Q: The target is a hemerythrin-like domain-containing protein from Candidatus Lambdaproteobacteria: MGSAVWSADLEVGLLWQDHQHKRFFVIRDQLARSSKLEDKRSFKLALLQLENYVQDHFSLEEIYMNQSNYPGSADHFKEHQIFIHKLNRAKREFKLYLKELAEEGYTGTNPWLDLSLDLEIWFVEHINGTDRRLANWIISHPVQPT

The starting design is a 75-residue minibinder: QRERELQEEYARKRPAFLPEWIAAVEAEQPDEARVARLRREVLGLHEKLNGSPEDRALFGEELDEYERAAREARQ

The predicted pose of the binder on its target:
Amino acid sequence: MGSAVWSADLEVGLLWQDHQHKRFFVIRDQLARSSKLEDKRSFKLALLQLENYVQDHFSLEEIYMNQSNYPGSADHFKEHQIFIHKLNRAKREFKLYLKELAEEGYTGTNPWLDLSLDLEIWFVEHINGTDRRLANWIISHPVQPT
Amino acid sequence: QRERELQEEYARKRPAFLPEWIAAVEAEQPDEARVARLRREVLGLHEKLNGSPEDRALFGEELDEYERAAREARQ
Repeated sequence: MGSAVWSADLEVGLLWQDHQHKRFFVIRDQLARSSKLEDKRSFKLALLQLENYVQDHFSLEEIYMNQSNYPGSADHFKEHQIFIHKLNRAKREFKLYLKELAEEGYTGTNPWLDLSLDLEIWFVEHINGTDRRLANWIISHPVQPT
Repeated sequence: QRERELQEEYARKRPAFLPEWIAAVEAEQPDEARVARLRREVLGLHEKLNGSPEDRALFGEELDEYERAAREARQ
């Protein structure tokens, strides 16, 4: 199957984390649809949503890692940095495509679906491994209210 | 530059409100005034970062969706 679909198998057990993981797929679908329709305005808006999502989702996980004294914090943070790097590369490649598309005689194909698939594969692996380990830790080590 | 420093501050502050908003939304008996206040803080910082009314509206819908999901989970 080329693209993953959200399923209960991806649930890690925290409402905020599961909801945000579902949100990734909604944004991924918006990017794919707007790219296929060549709707540049909708694509730019969806890409901004992806950037905001990544910032919020990773920051929130990092805050909870700190609050729960999660021993895997360093490795988890490194994975967040890897994804951010991948996203920035995908953005640069797509920006180059848009610049070339504006040139007379350009015949290249829209690369977004391939770039997006790479991000999606990495993100699903991150959910099932790294995020699941964090969720299990948080559930097992609840922070006491003061 | 001063503008750059403000953008960095807003980017740092916006996600810092998320744990409080989540806790308020997920409470067994949510304080709706507190939920609304924290939502406004997050949305206000988002607006300062991005500026587009359309993007602001979509982000607000995302916050609404989570508030609904939390209410449904409590049922």

How does it sit?

A: It lies against a helical face of the target. Binder helix 1 meets target D56, S59, L60 and I63, and helix 2 touches target L48 and N52. Helix 3 runs from target R41 and L45, past R23, to L15, W16 and H19. Every structure and outcome here is computed, with no experiment behind it.

Q: Call the best design so far the template. What do the binder edits H46I, Y66H and A69K do to it?

A: H46 rests on target N52. Y66 covers target L15, W16 and H19 and hydrogen-bonds to the W16 backbone, while A69 grazes that patch. The modelled interaction gets much weaker. The binder shifts, I46 loses contact, and H66 lacks the hydrogen bond. K69 reaches target L15 but lies near target K22, which may repel it.

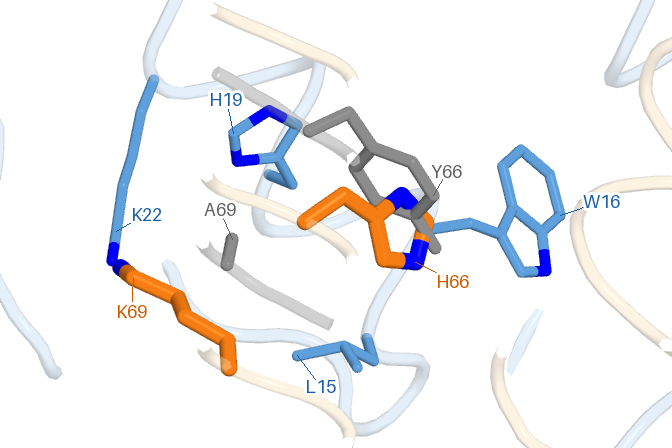
Y66H and A69K near target L15, W16, H19 and K22, with old side chains gray, new ones orange and target residues blue. Each close-up shows one of several predicted models, with close polar atoms joined by dashes; a bond that most other predictions lack is treated as absent in the text.

Q: What about R14H, E54I and L58K?

A: R14 and E54 form salt bridges with target D56 and R41 respectively, and L58 leans on target L45 and Q49. By the model, this variant is far less likely to bind. All three replacements only skim the target, so losing both bridges and the leucine's packing probably explains it.

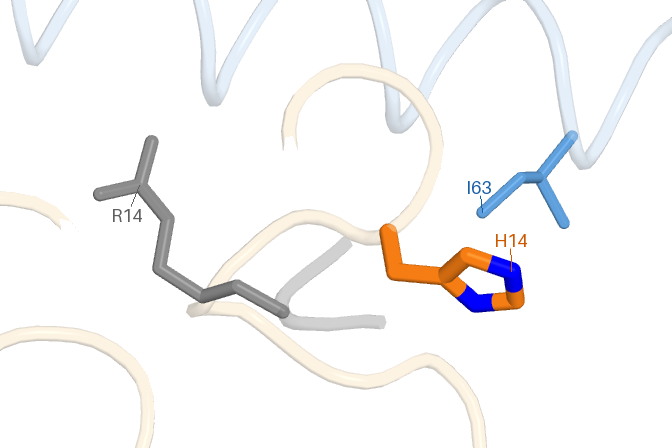
R14H with target I63, the old binder laid onto the new pose.

Q: And I22L with E26A?

A: I22 sits against target W16 and L60, while E26 just brushes target L15 and W16. The pair is predicted to be strongly deleterious. No reliable pose emerges, leaving no new contacts to read. The hydrophobic patch may need isoleucine's particular shape.

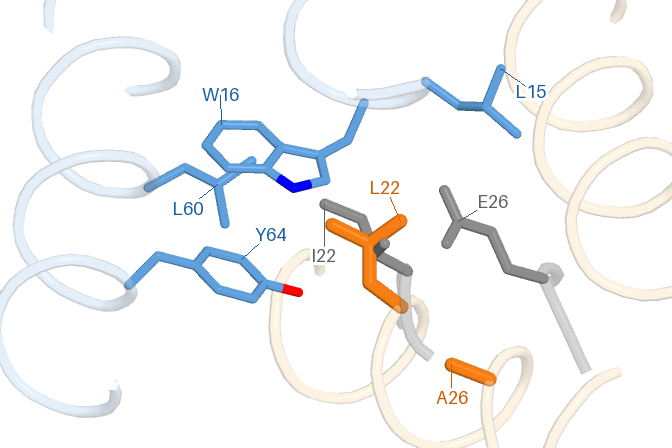
I22L and E26A near target L15, W16, L60 and Y64.

Q: How do A11V and L18Y fare?

A: A11 has a backbone hydrogen bond with target Q55, and L18 lies against target D56. These edits are expected to reduce affinity. Y18 adds target L60 to its contacts, but V11 loses its hold, which may outweigh the extra packing.

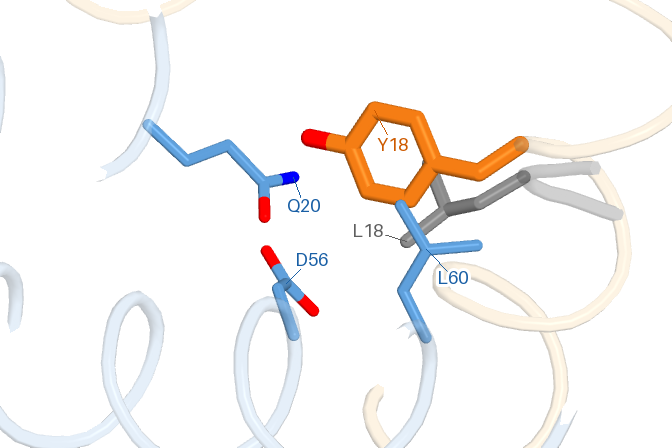
L18Y beside target Q20, D56 and L60.

Q: What comes of E26R, N50S and L58M?

A: E26 is at the fringe of target L15 and W16, N50 touches target L48, and L58 meets target L45 and Q49. Binding becomes much less likely, by the model. The binder cannot be placed with confidence, so contacts cannot say which edit matters.

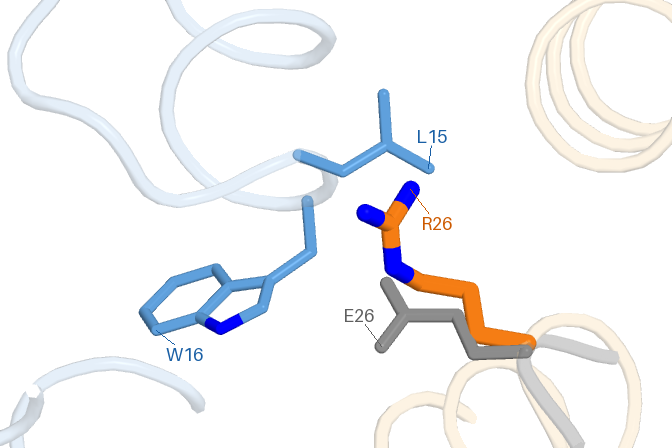
E26R near target L15 and W16, the variant laid onto the template's pose.

Q: Suppose I22L comes with E65I?

A: I22 contacts target W16 and L60, whereas E65 hardly reaches target H19. A large drop in affinity is expected, again without a dependable pose. Both rounds containing I22L end this way, which casts suspicion on it, though neither isolates it.

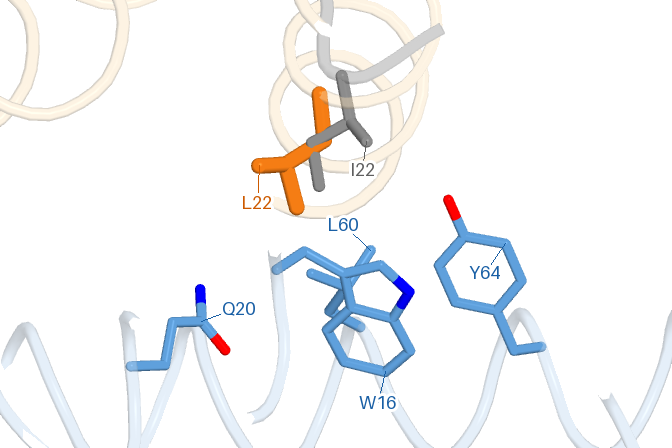
I22L near target W16, Q20, L60 and Y64, the variant laid onto the template's pose.

Q: What happens with H46F and Y66A?

A: H46 meets target N52, and Y66 spans target L15, W16 and H19. The prediction is strongly deleterious, and the placement is uncertain. Alanine can supply neither tyrosine's ring nor its hydroxyl, a plausible cause, although F46 may contribute.

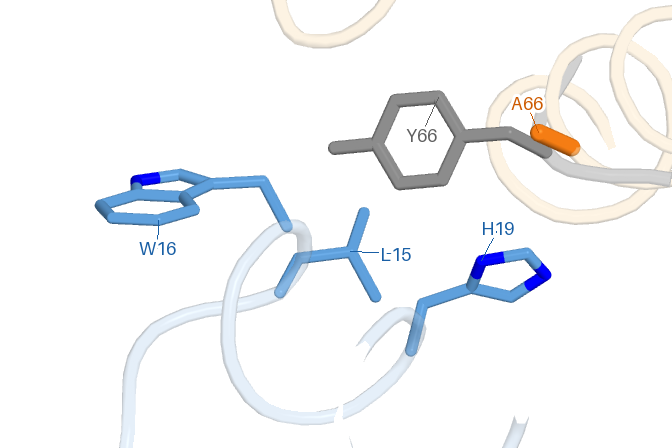
Y66A near target L15, W16 and H19, the variant laid onto the template's pose.

Q: And A11V with E54D?

A: A11 has its backbone bond with target Q55, while E54 pairs with target R41 and touches L45. The modelled interaction gets weaker. V11 and D54 still touch target Q55 and L45 respectively, but both polar links disappear. Aspartate keeps the charge yet is probably too short for the bridge.

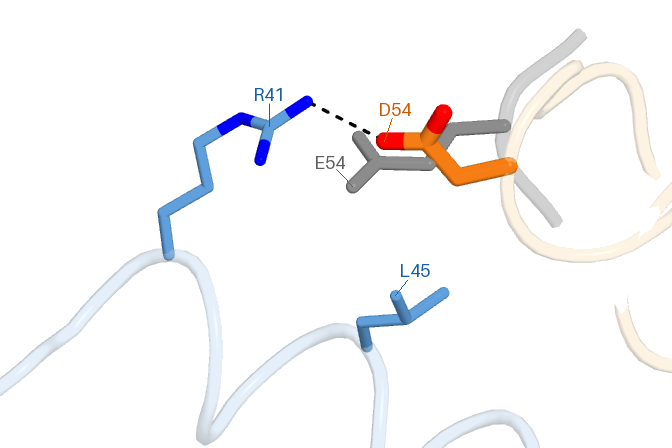
E54D beside target R41 and L45.

Q: What do R14Q, P19K and F59Y do?

A: R14 bridges to target D56, P19 rests on target L60 and I63, and F59 grazes target D56. This set is predicted to be beneficial and becomes the template. Q14 largely lets go of target D56, while binder Y59 and Y10 both hydrogen-bond to it. K19 reaches target Y64 and hydrogen-bonds to target Q67. Together these bonds seem to more than repay the lost salt bridge.

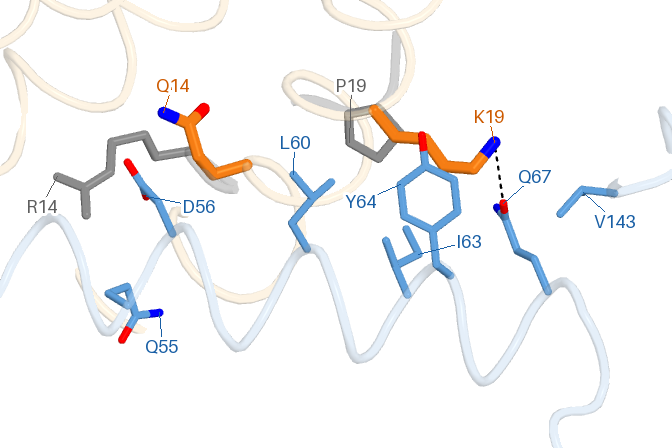
P19K and R14Q with target Q55, D56, L60, I63, Y64 and Q67.

Q: On that template, what about L18I, N50R and Y66W?

A: L18 touches target D56, N50 now only skims target L48, and Y66 bonds to the target's W16 backbone. The variant is less likely to bind, by the model. I18 adds target L60, R50 hydrogen-bonds to target N52, and W66 spreads over target W16, H19, Q20 and L60. However, W66 lacks the tyrosine's backbone bond, and binder E62 stops packing against target R23. Those losses may outweigh the gains.

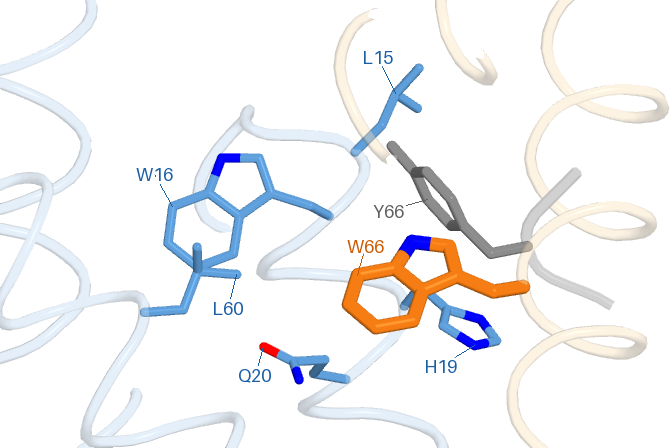
Y66W among target L15, W16, H19, Q20 and L60.

Q: And L18I with E62D and Y66R?

A: L18 meets target D56, E62 forms a salt bridge with target R23, and Y66 covers the patch around target W16. Affinity is expected to fall sharply. The binder shifts, and although I18 keeps its contact, neither D62 nor R66 finds a stable partner. A shorter acid and a missing ring probably loosen helix 3.

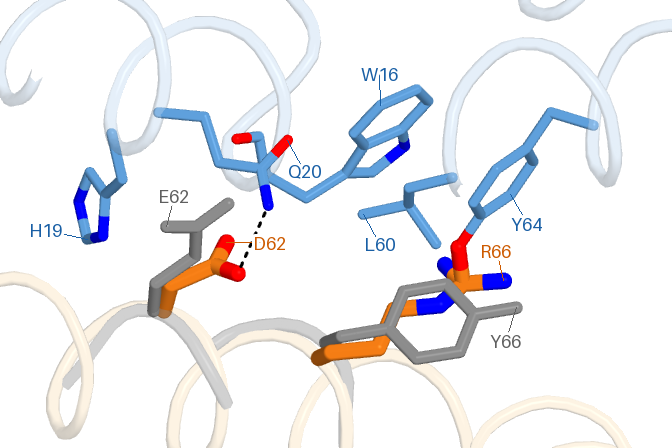
Y66R and E62D with target W16, H19, Q20, L60 and Y64, the old binder laid onto the new pose.

Q: How about N50V and Y66H?

A: N50 brushes target L48, and Y66 lies across target L15, W16 and H19. The modelled interaction weakens greatly. The binder docks differently, with V50 on target L45 and H66 against target W16 and Y64, hydrogen-bonded to the latter. The smaller ring may be unable to hold the earlier arrangement.

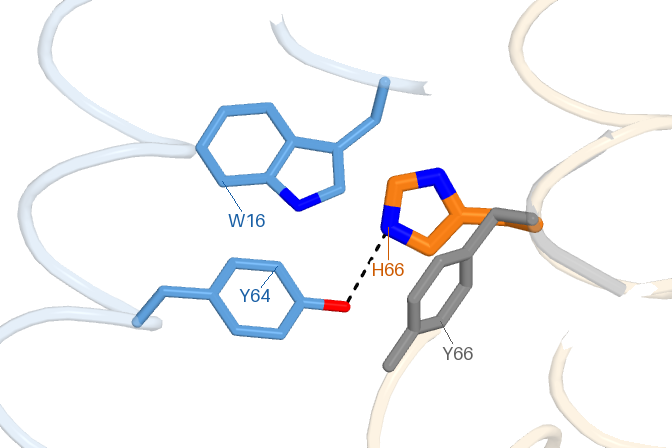
Y66H with target W16 and Y64, the old binder laid onto the new pose.

Q: What follows from Y59F and Y66A?

A: Both tyrosines make hydrogen bonds, Y59 to target D56 and Y66 to the target's W16 backbone. Replacing them is predicted to be deleterious. In a different pose, F59 still touches target D56 and A66 touches target W16, but neither bond survives. That suggests the hydroxyls matter, though a ring is lost too.

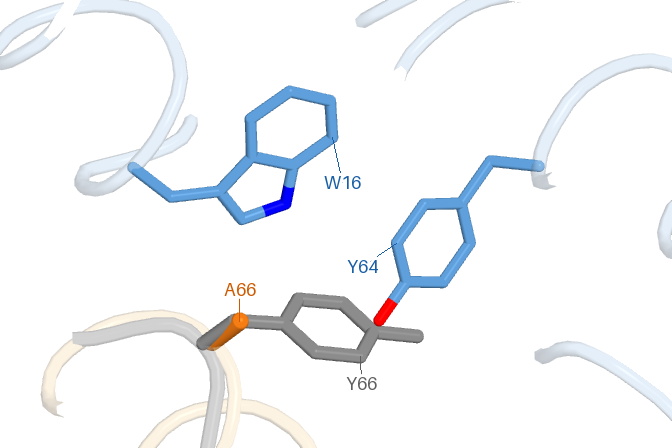
Y66A with target W16 and Y64, the old binder laid onto the new pose.

Q: And Y10N with E26Y?

A: Y10 touches target Q55 and bonds to target D56, while E26 scarcely meets target L15 and W16. The pair is expected to enhance affinity, and both edits join the template. N10 has no lasting contact, but Y26 covers target L15, W16 and H19 and hydrogen-bonds to that histidine. Binder Y66 now lies on target H19, Q20 and R23. A second ring on this partly hydrophobic surface is the likely gain, though the edits are not separated.

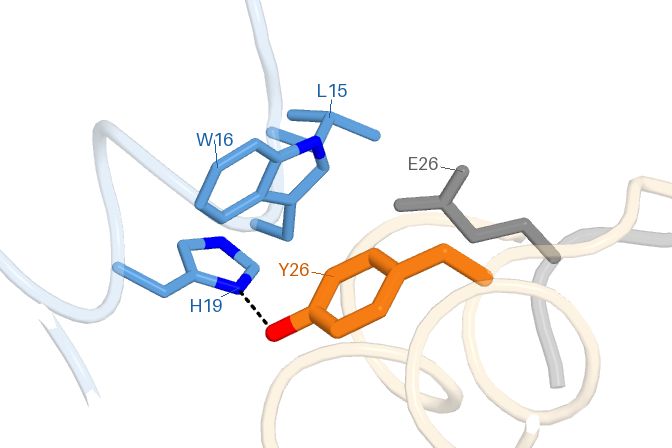
E26Y beside target L15, W16 and H19.

Q: From there, what do A16G, D55L and Y66R do?

A: A16 has no regular partner, D55 touches target L48 and hydrogen-bonds to target N52, and Y66 meets target H19, Q20 and R23. The model makes binding far less likely and offers no trustworthy pose. Glycine may destabilize the helix, leucine cannot make the side-chain bond, and arginine could repel target R23.

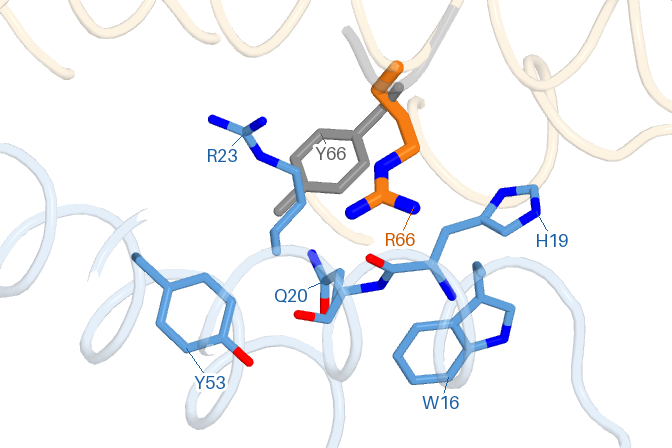
Y66R near target W16, H19, Q20, R23 and Y53, the variant laid onto the template's pose.

Q: What about A16Y and K19M?

A: A16 stays off the target, whereas K19 lies along target L60, I63 and Y64 and bonds to target Q67. These edits are predicted to be highly deleterious. Neither new residue holds a contact, the binder shifts, and its E62 loses the bridge to target R23. Methionine has lysine's length but lacks the amino group that probably secures it here.

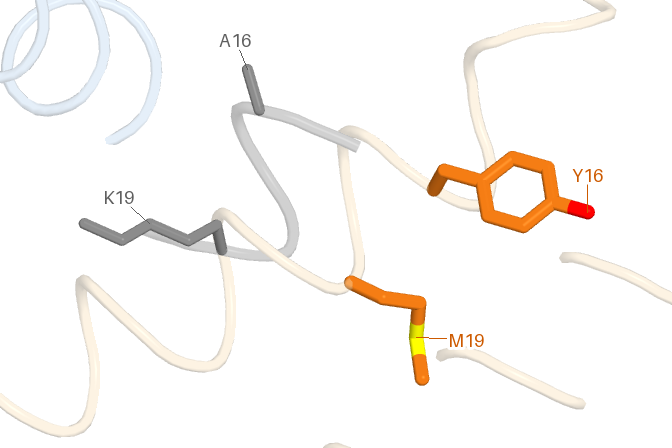
K19M and A16Y, the old binder laid onto the new pose, with no target residue close enough to draw.

Q: How do Y26L, E62F and E65R fare?

A: Y26 covers target L15, W16 and H19, E62 bonds to target R23 and Q49, and E65 rests on target R23. The modelled interaction is much weaker. In a changed pose, F62 meets target W16, Q20 and L60, R65 meets target L15 and H19, and L26 is nearly out of contact. Removing a ring and both acids beside the target's arginine plausibly undoes the earlier fit.

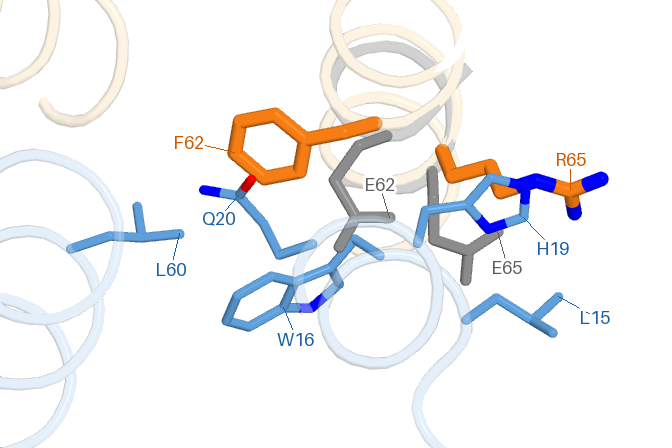
E62F and E65R with target L15, W16, H19, Q20 and L60, the old binder laid onto the new pose.

Q: And Q14N with A73T?

A: Q14 only grazes target D56, as A73 does target L15 and H19. This pair is expected to reduce affinity greatly, and no convincing pose appears. Such faint contacts do not explain the result.

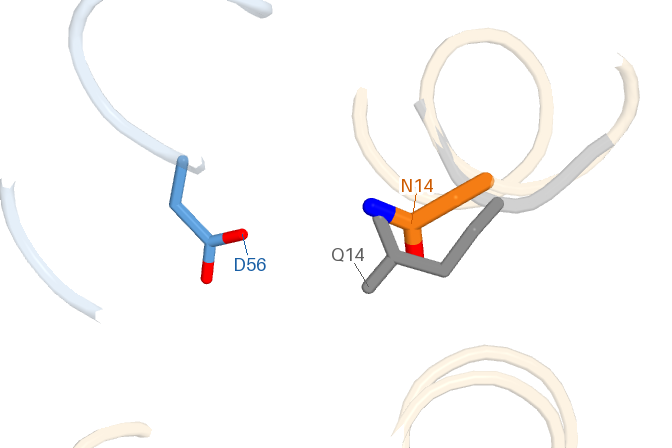
Q14N near target D56, the variant laid onto the template's pose.

Q: Which design is best overall?

A: The template carrying Y10N, R14Q, P19K, E26Y and F59Y. It has a confidently predicted interface and is more likely to bind than the start, by the model. Its sequence is: QRERELQEENARKQPAFLKEWIAAVYAEQPDEARVARLRREVLGLHEKLNGSPEDRALYGEELDEYERAAREARQ

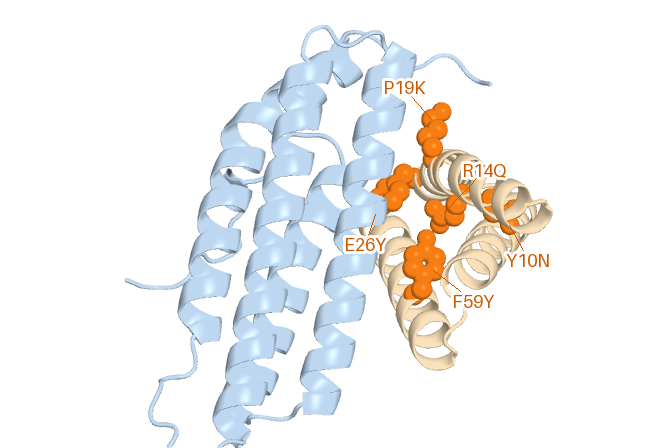
The final complex, with the target pale blue, the binder pale orange and side chains that differ from the start as orange spheres.

Q: So what does this target want from a binder?

A: The predictions favor tyrosines at binder positions 26 and 66, covering the target from L15 and W16 to R23, and another at 59 to hydrogen-bond with target D56. They favor lysine at 19 to reach target Q67, and glutamates at 54 and 62, long enough to pair with target R41 and R23. Binder I22 supplies hydrophobic packing against target W16 and L60, as binder L58 does against target L45 and L48, while the binder's polar H46 and D55 meet target N52.

Because the edits come in groups, each preference is an inference. Still, the predictions argue against shortening those glutamates, putting leucine at 22 or methionine at 19, and replacing Y66 with histidine, alanine, arginine or even tryptophan.